# Designing a minibinder against bacterial ribosomal protein bL9

The target is the large ribosomal subunit protein bL9, from Bacteria.

Target sequence: MKLILQEKVANLGNIGDQVVVKPGYARNFLLPLGKAVPATPEHIAEFEKQRAELEKAAAELLAKAKARAKKLEDKSFKITANASDEGRLFGSIGPREIAQAITEAGIEIEKREVDLSQGPIRQVGEYEVPLRLHTDVSVNVKIEVAPENSNS

The binder is a 65-residue minibinder.

Starting binder sequence: SPESFAERVYERLKKEDPEAAKEFKKARERLKRKGISGFMAMIALIQLLKGMGFSDEFIEELLNQ

Modelled complex:
Amino acid sequence: MKLILQEKVANLGNIGDQVVVKPGYARNFLLPLGKAVPATPEHIAEFEKQRAELEKAAAELLAKAKARAKKLEDKSFKITANASDEGRLFGSIGPREIAQAITEAGIEIEKREVDLSQGPIRQVGEYEVPLRLHTDVSVNVKIEVAPENSNS
Amino acid sequence: SPESFAERVYERLKKEDPEAAKEFKKARERLKRKGISGFMAMIALIQLLKGMGFSDEFIEELLNQ
């Protein structure tokens, strides 16, 4: 009996492999447990269609991330915050504030995409902040944290 | 297993990123409606996590439990 594997099966193959097995093994184990389907022309075509759709969707996610990264290249964003005379922030600037500032400037960024692994910003200054837009796509943006008050 | 992986991911996201958890749950439901299950569904969900910007280390940790 010829089957298409729906998952890795030890000593038999990997997902998408077409295998020939004894009918008893197919009927009593692989088919009832959903580990395989009959390798009919219809099932082969459906499997290849599903694989193609997943590959296309993955490529679109990557392309969208690369396009967002290109829009962010060489960009800088300013955040104003209350600070002491010495430049120490009364609070802190974290991923949420950075994502919000960039999104308000017209490029949608989620908090989880902002990499502040060294912790929140607590001082005025300029910072280079990595954004991970996709597992394989990162871009650095410049964040200027400036004191909000300008009264003299 | 694929089901165990999906459950581990969902529970981890509910704690750390509730908006990502909602997206993940919607993707699982879409895959079910399309008749995509098992390892193929797990592959699709891994690609979703990559598109959300989760690291390879995060994804591998959940795969290897």

Every structure here is a computed model, and every verdict on binding is a prediction read from the modelled interface, not a measurement.

## 1. G51I with M52L

What happens when two neighbors near the end of the binder's third helix both become branched aliphatics? G51I gives a bare position a bulky side chain, while M52L swaps one greasy residue for another. The parent sequence has no reliable modelled pose, so neither Gly51 nor Met52 can be assigned a target contact.

The calculation disfavors the pair, and the parent sequence stays. The mutant has no dependable pose either, so there are no contacts to explain the result, and the two mutations cannot be separated.

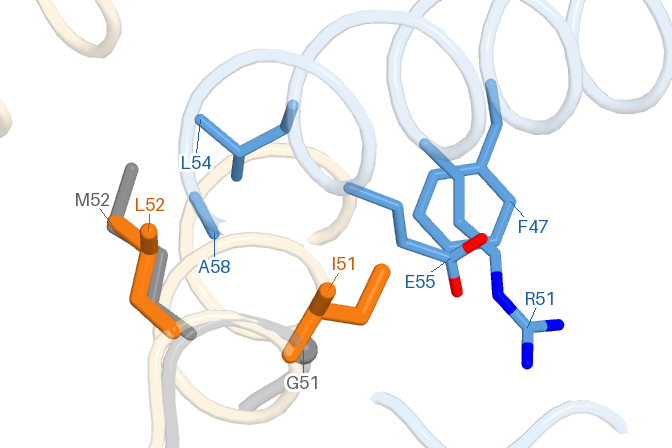
G51I and M52L with the old binder laid onto the new pose, near the target's Phe47, Arg51, Leu54, Glu55 and Ala58; old side chains are gray, new ones orange and target residues blue. These views use one predicted model apiece and draw its polar contacts as dashes; a bond that most other predictions lack is treated as absent in the text.

## 2. M40S with G51R

Would more polar character on helix 3 help? M40S replaces a long, greasy side chain with a small hydroxyl-bearing one, and G51R puts a long positive charge where there was no side chain. The contacts of Met40 and Gly51 are still unknown in the parent sequence.

This pair is disfavored too, so the parent sequence is unchanged. Again the model settles on no clear pose. Losing a hydrophobic side chain at position 40 may hurt, but G51R changes at the same time and the contacts cannot decide between them.

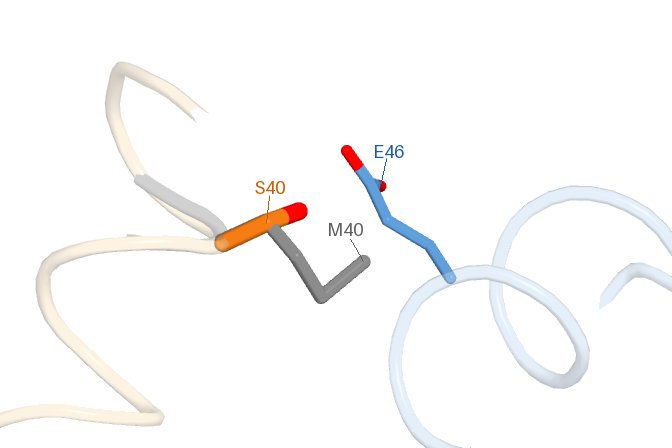
M40S with the old binder laid onto the new pose, near the target's Glu46.

## 3. I36Y

Can one aromatic residue in the loop before helix 3 make a difference? I36Y trades a purely greasy side chain for a ring that carries a hydroxyl. What Ile36 touches is unknown, for want of a trustworthy pose.

The calculation strongly favors this single mutation, and I36Y joins the parent sequence. Now there is an interface to read: the binder's Tyr36 rests against the target's Gln50 and Leu54 and hydrogen-bonds to Glu53. A likely reason is that tyrosine can serve both kinds of neighbor, its ring meeting the greasy surface and its polar end meeting the acid, where isoleucine offers only grease.

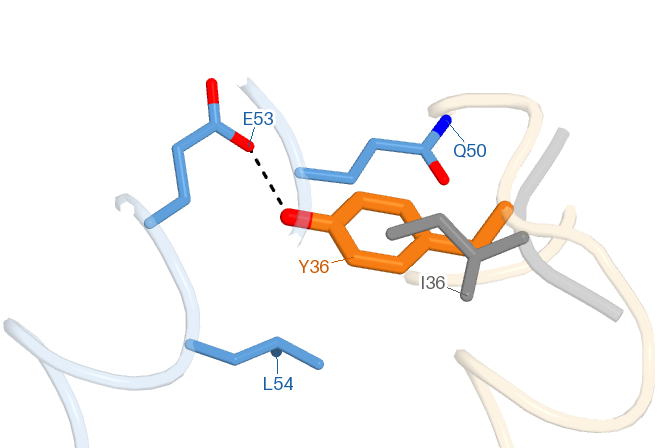
I36Y beside the target's Gln50, Glu53 and Leu54.

## 4. D17A with E23R

How much do two acids on the binder matter? Asp17, in the loop before helix 2, and Glu23, on helix 2 itself, both form salt bridges with the target's Arg112. D17A removes one negative charge; E23R turns the other positive.

The pair is strongly disfavored, and the parent sequence keeps both acids. The confident pose disappears, and both salt bridges go with it. The charges suggest why: Arg112 loses two partners and may face a like charge from the new arginine. Which mutation costs more is not resolved.

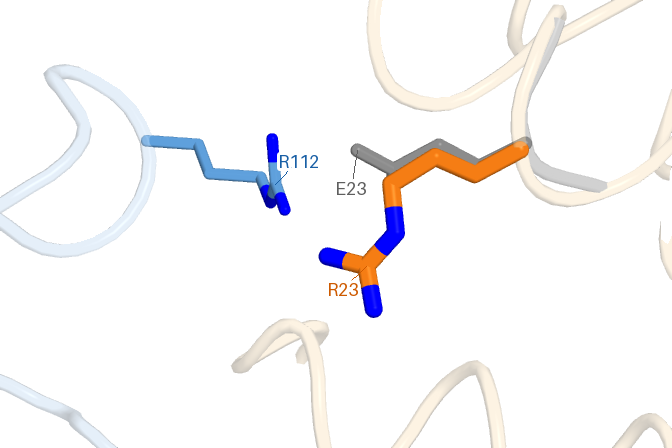
E23R laid onto the parent sequence's pose, near the target's Arg112.

## 5. F39H with F54M

Are two of the binder's phenylalanines replaceable? Phe39, on helix 3, lies against the target's Gln6 and Glu7. Phe54, in the loop after that helix, covers Arg112, and its backbone hydrogen-bonds to Thr135. F39H keeps an aromatic ring but makes it more polar; F54M keeps the grease but loses the ring.

The calculation is neutral: the pair ranks level with the parent sequence, which is retained. His39 holds Gln6 and Glu7 and adds Ile15. Met54 keeps the backbone hydrogen bond but no longer covers Arg112, and the binder's Ala44 loses Leu54. These gains and losses may roughly offset each other.

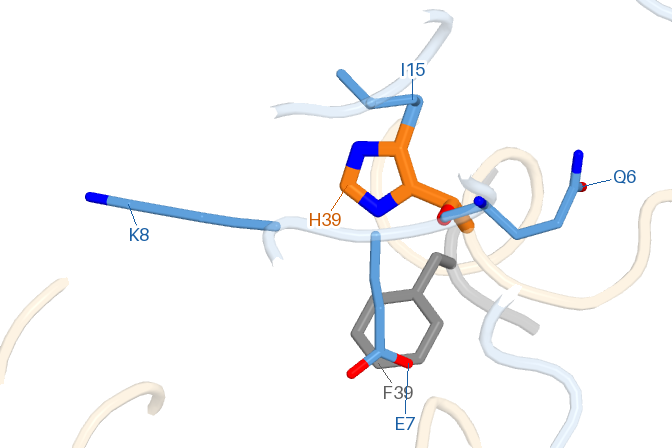
F39H near the target's Gln6, Glu7, Lys8 and Ile15.

## 6. I59F

Is there room for a larger side chain on helix 4? Ile59 makes only marginal contact with the target's Thr135, and I59F replaces it with a bulky aromatic.

The answer is strongly disfavored, and Ile59 remains in the parent sequence. No dependable pose survives. Since so little target contact was there to lose, contacts alone do not account for the size of the drop; the extra bulk may simply fit poorly.

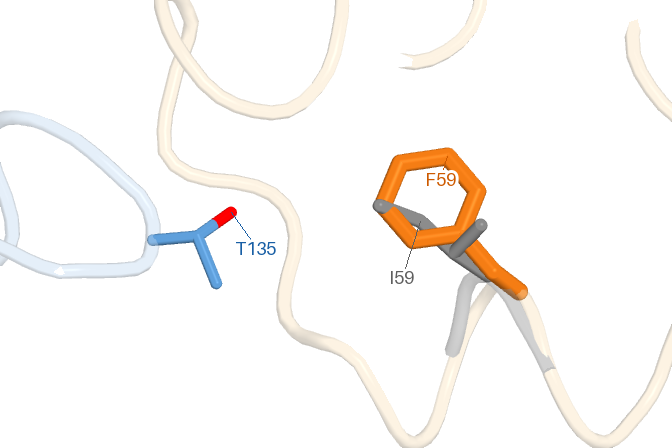
I59F laid onto the parent sequence's pose, near the target's Thr135.

## 7. D17P with A44S

What if the loop acid becomes proline while a small helix 3 residue turns polar? Asp17 still pairs with the target's Arg112, and Ala44 sits against Leu54. D17P removes the charge, and A44S adds a hydroxyl at a greasy contact.

The calculation comes down strongly against the pair, so neither mutation is carried forward. Both contacts vanish along with the confident pose. Loss of the negative charge opposite Arg112 is a plausible cause, as it was with D17A, but A44S may contribute.

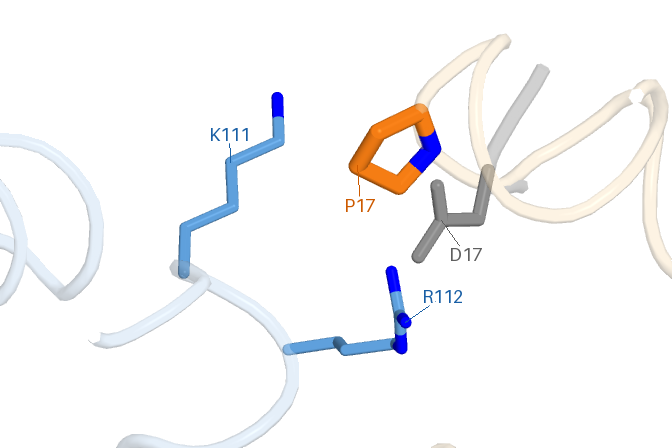
D17P laid onto the parent sequence's pose, near the target's Lys111 and Arg112.

## 8. A44F with Q47E

Can the middle of helix 3 carry more bulk, and a charge one turn further on? Ala44 touches the target's Leu54, and Gln47 lies against Ala58. A44F greatly enlarges the first side chain; Q47E makes the second negative at nearly the same size.

This pair is favored, and both mutations enter the parent sequence. Phe44 keeps Leu54 and reaches Ala57, while Glu47 holds its place on Ala58. There are losses as well: Tyr36 gives up Leu54, and Phe39 gives up Gln6. The larger greasy surface at position 44 probably helps, though the trial does not isolate it from Q47E.

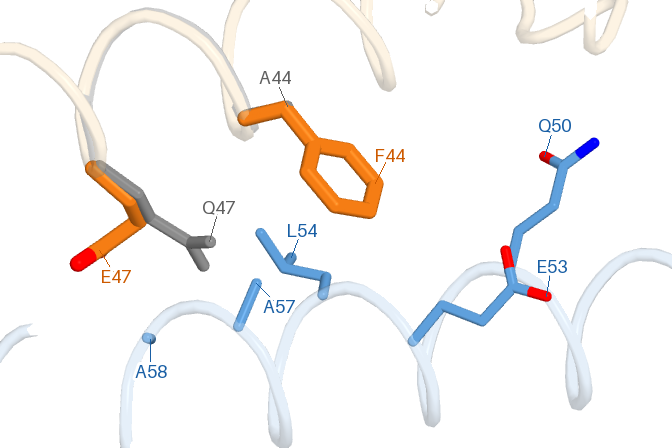
A44F and Q47E near the target's Gln50, Glu53, Leu54, Ala57 and Ala58.

## 9. F39Y with M40F

Does more aromatic surface at the start of helix 3 improve things further? Phe39 touches the target's Glu7, and Met40 touches Phe47. F39Y adds a hydroxyl to the first ring, and M40F makes the second residue aromatic.

The calculation disfavors the pair, leaving the parent sequence as it was. Yet Tyr39 still meets Glu7, and Phe40 spreads over Ile15, Phe47, Gln50, Arg51 and Leu54. More contacts do not bring a better prediction here, and the contact list does not say why.

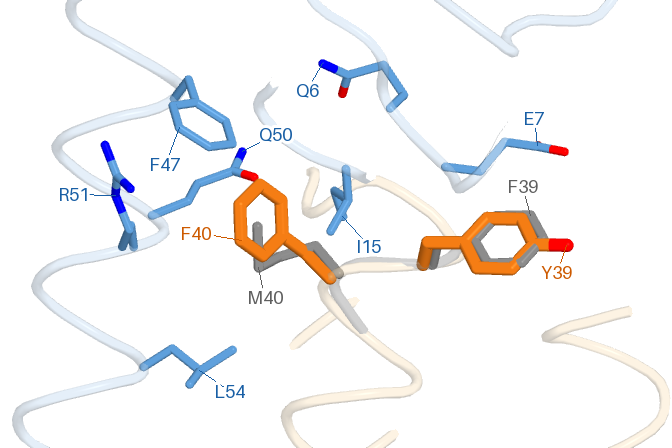
F39Y and M40F near the target's Gln6, Glu7, Ile15, Phe47, Gln50, Arg51 and Leu54.

## 10. F39Q with K50E

Can position 39 do without a ring, and position 50 without its positive charge? Phe39 touches the target's Glu7. Lys50, late in helix 3, lies against Thr135 and shares a backbone-to-backbone hydrogen bond with it. F39Q substitutes a polar chain, and K50E reverses a charge.

The pair is strongly disfavored and is not kept. The model no longer gives a clear pose, so neither new residue has a contact to report. Losing the ring and reversing the charge are both possible causes, and they remain entangled.

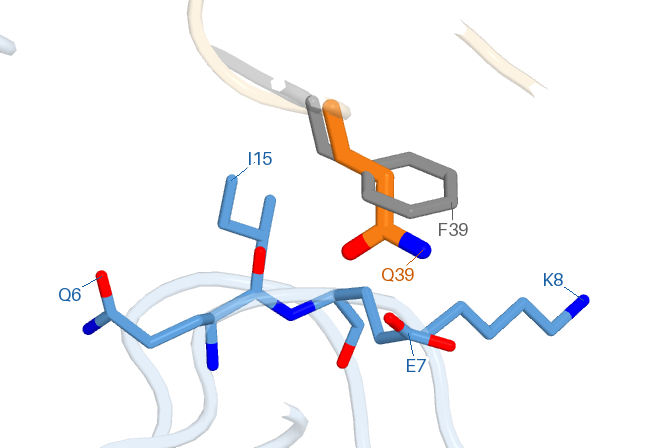
F39Q laid onto the parent sequence's pose, near the target's Gln6, Glu7, Lys8 and Ile15.

## 11. L45I

Does a residue that does not reach the target matter? Leu45, on helix 3, has no steady contact with bL9, and L45I only moves a branch point within a side chain of the same size.

Even so, this lone mutation is strongly disfavored, and Leu45 stays. Ile45 makes no steady contact either, and the binder's Lys34 even gains a salt bridge with the target's Glu53. The contacts do not explain the result; a disturbance inside the binder is possible.

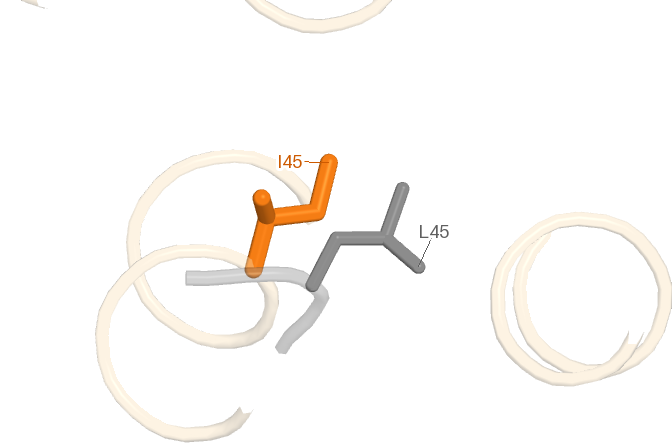
L45I on helix 3, with no target residue close enough to be drawn.

## 12. K50S with F54Y

What do a shorter side chain at position 50 and a hydroxyl at position 54 do together? Lys50 contacts the target's Thr135 through both its packing and its backbone. Phe54 covers Arg112 and makes its own backbone hydrogen bond to Thr135.

The combination is strongly disfavored, and the parent sequence holds. The confident pose is gone, taking these contacts with it. Serine offers much less surface than lysine, which may matter, but F54Y cannot be cleared of blame.

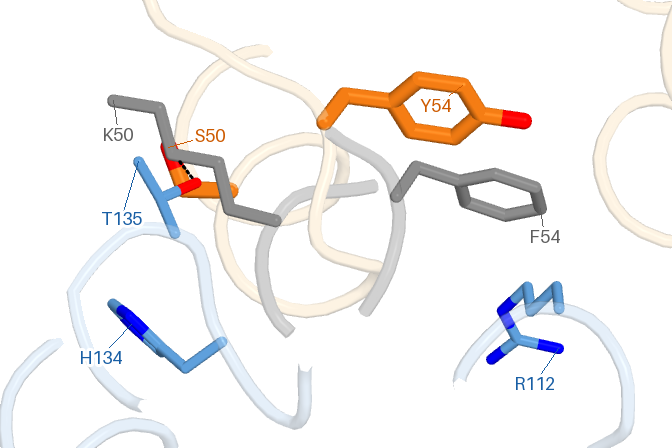
K50S and F54Y near the target's Arg112, His134 and Thr135.

## 13. G53D with D56T

Would moving a negative charge from helix 4 into the preceding loop suit the target? Gly53 lightly brushes Arg132, Leu133, His134 and Thr135, while Asp56 sits close to the target's Asp136, a like charge. G53D adds a charged side chain, and D56T removes one.

The calculation strongly disfavors the exchange, and neither mutation is kept. No reliable pose remains. Relieving the Asp56–Asp136 repulsion is evidently not enough to rescue the pair; added bulk at Gly53 may be the problem, though that is not isolated.

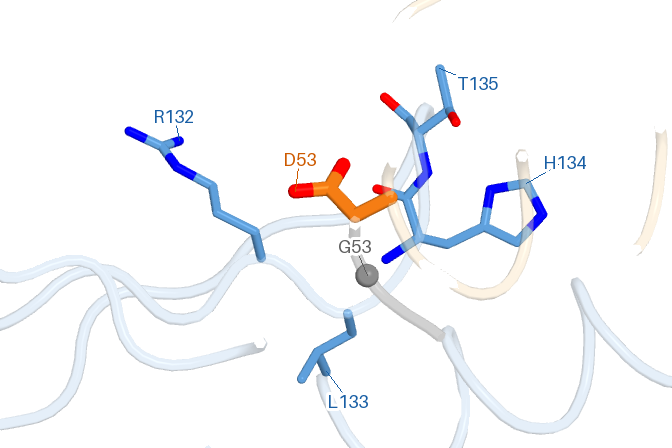
G53D near the target's Arg132, Leu133, His134 and Thr135.

## 14. I43L with M52L

Can two greasy helix 3 residues be exchanged for leucine? Ile43 lies against the target's Ile15 and Leu54. Met52 covers Arg112 and hydrogen-bonds to it through its backbone. Both mutations preserve hydrophobic character.

The pair is favored, and both leucines join the parent sequence. The listed contacts are the same before and after, so they do not explain the gain. M52L also appeared in the first trial, alongside G51I, with the opposite result, so its effect may depend on its company.

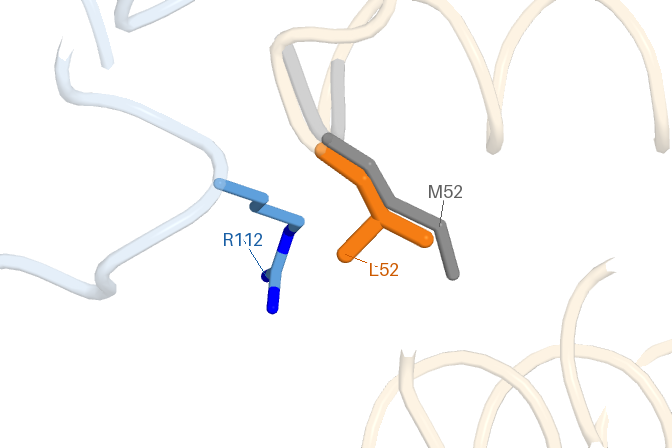
M52L near the target's Arg112.

## 15. M40F with L62I

How does M40F fare in this newer background, paired with a change on helix 4? Met40 now touches the target's Phe47 and Gln50. Leu62 has no steady target contact, and L62I reshapes it without changing its size.

The pair is disfavored, so Met40 and Leu62 stay. Phe40 adds Ile15, Arg51 and Leu54 to its neighbors, and Phe39 regains Gln6, while Ile62 still touches nothing steadily. Once more, wider contact fails to raise the prediction, and the contacts do not show why.

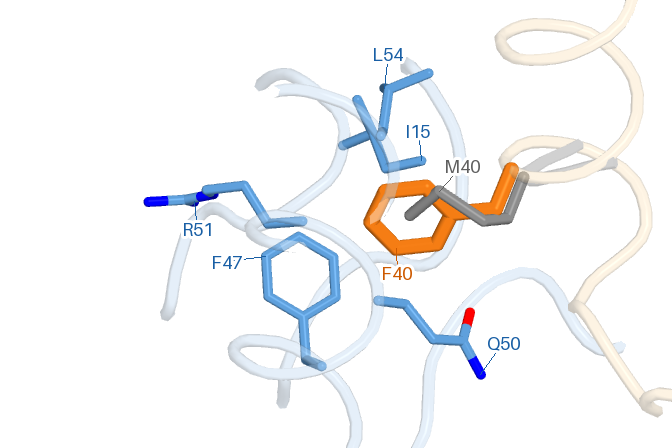
M40F near the target's Ile15, Phe47, Gln50, Arg51 and Leu54.

## 16. F39Y with M40F

Does the earlier aromatic pair behave differently now that position 43 is leucine? Phe39 touches the target's Glu7, and Met40 touches Phe47 and Gln50.

It is disfavored here as well, and the parent sequence stands. Tyr39 keeps Glu7, and Phe40 adds Arg51 and Leu54, but the binder's Leu43 loses Ile15. The larger ring may be crowding its neighbor's contact.

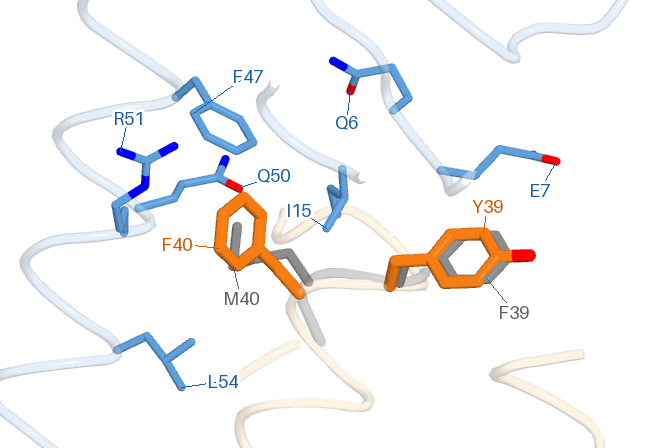
F39Y and M40F near the target's Gln6, Glu7, Ile15, Phe47, Gln50, Arg51 and Leu54.

## 17. K34R with G51Y

Can Gly51 take a large aromatic if a distant lysine becomes arginine? Lys34, on helix 2, has no steady target contact, and K34R keeps its charge. Gly51 lightly grazes the target's Leu61, Leu133 and His134, and G51Y fills that space with a ring.

The calculation strongly disfavors the pair, and neither mutation is kept. The clear pose is lost. Bulk at Gly51 is the likelier culprit, given how conservative K34R is, but the trial does not prove it.

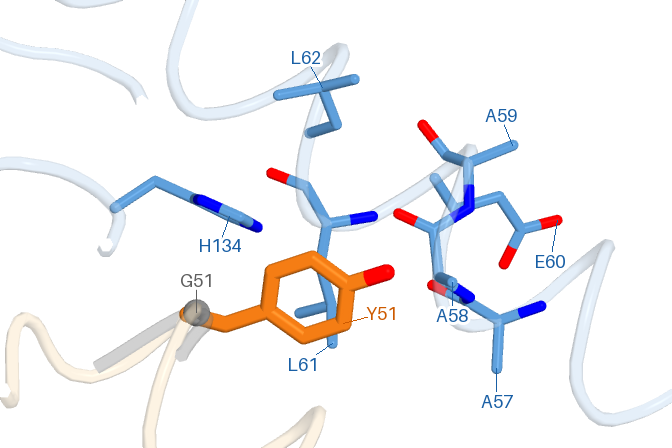
G51Y laid onto the parent sequence's pose, near the target's Ala57, Ala58, Ala59, Glu60, Leu61, Leu62 and His134.

## The design that remains

The best-ranked sequence carries I36Y, I43L, A44F, Q47E and M52L, and the calculation strongly favors it over the start.

Final binder sequence: SPESFAERVYERLKKEDPEAAKEFKKARERLKRKGYSGFMAMLFLIELLKGLGFSDEFIEELLNQ

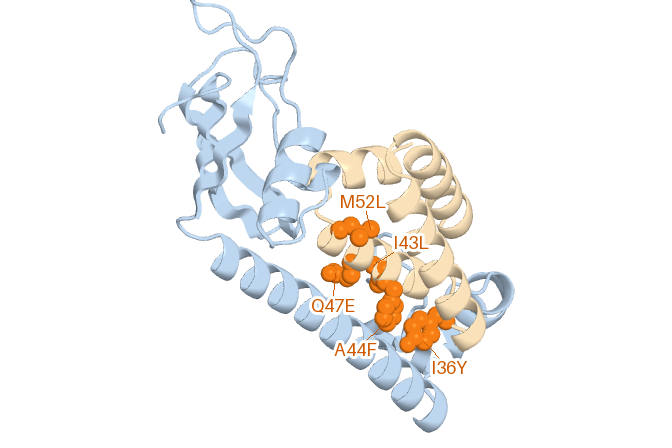
The whole final complex, with the target in pale blue, the binder in pale orange and the side chains that differ from the start as orange spheres.

## What this target wants from a binder

The predictions favor a greasy helix 3 lying against bL9's helical surface, with a polar-tipped aromatic just before it. Tyr36 is the clearest lesson, since it was tested alone: it meets Gln50 and Glu53. Behind it, Leu43 and Phe44 cover Ile15, Leu54 and Ala57, and Met40 meets Phe47 and Gln50. Phenylalanine at position 40 is disfavored in every pairing tried, despite its wider contact.

Around Arg112, the predictions favor a negative charge at Asp17 and hydrophobic cover from Leu52 and Phe54. Both replacements of Asp17 fared badly, though always with a partner mutation. Lys50 is best left alone on present evidence, with the same caveat. Position 39 seems to tolerate histidine, while glutamine was tried only in a strongly disfavored pair.

Bulk at Gly51 and Gly53 is best avoided, although no trial isolates either. Ile59 and Leu45 deserve equal caution: each was changed alone, with a large predicted loss, while making little or no contact with the target. And a longer contact list is not, by itself, a better design.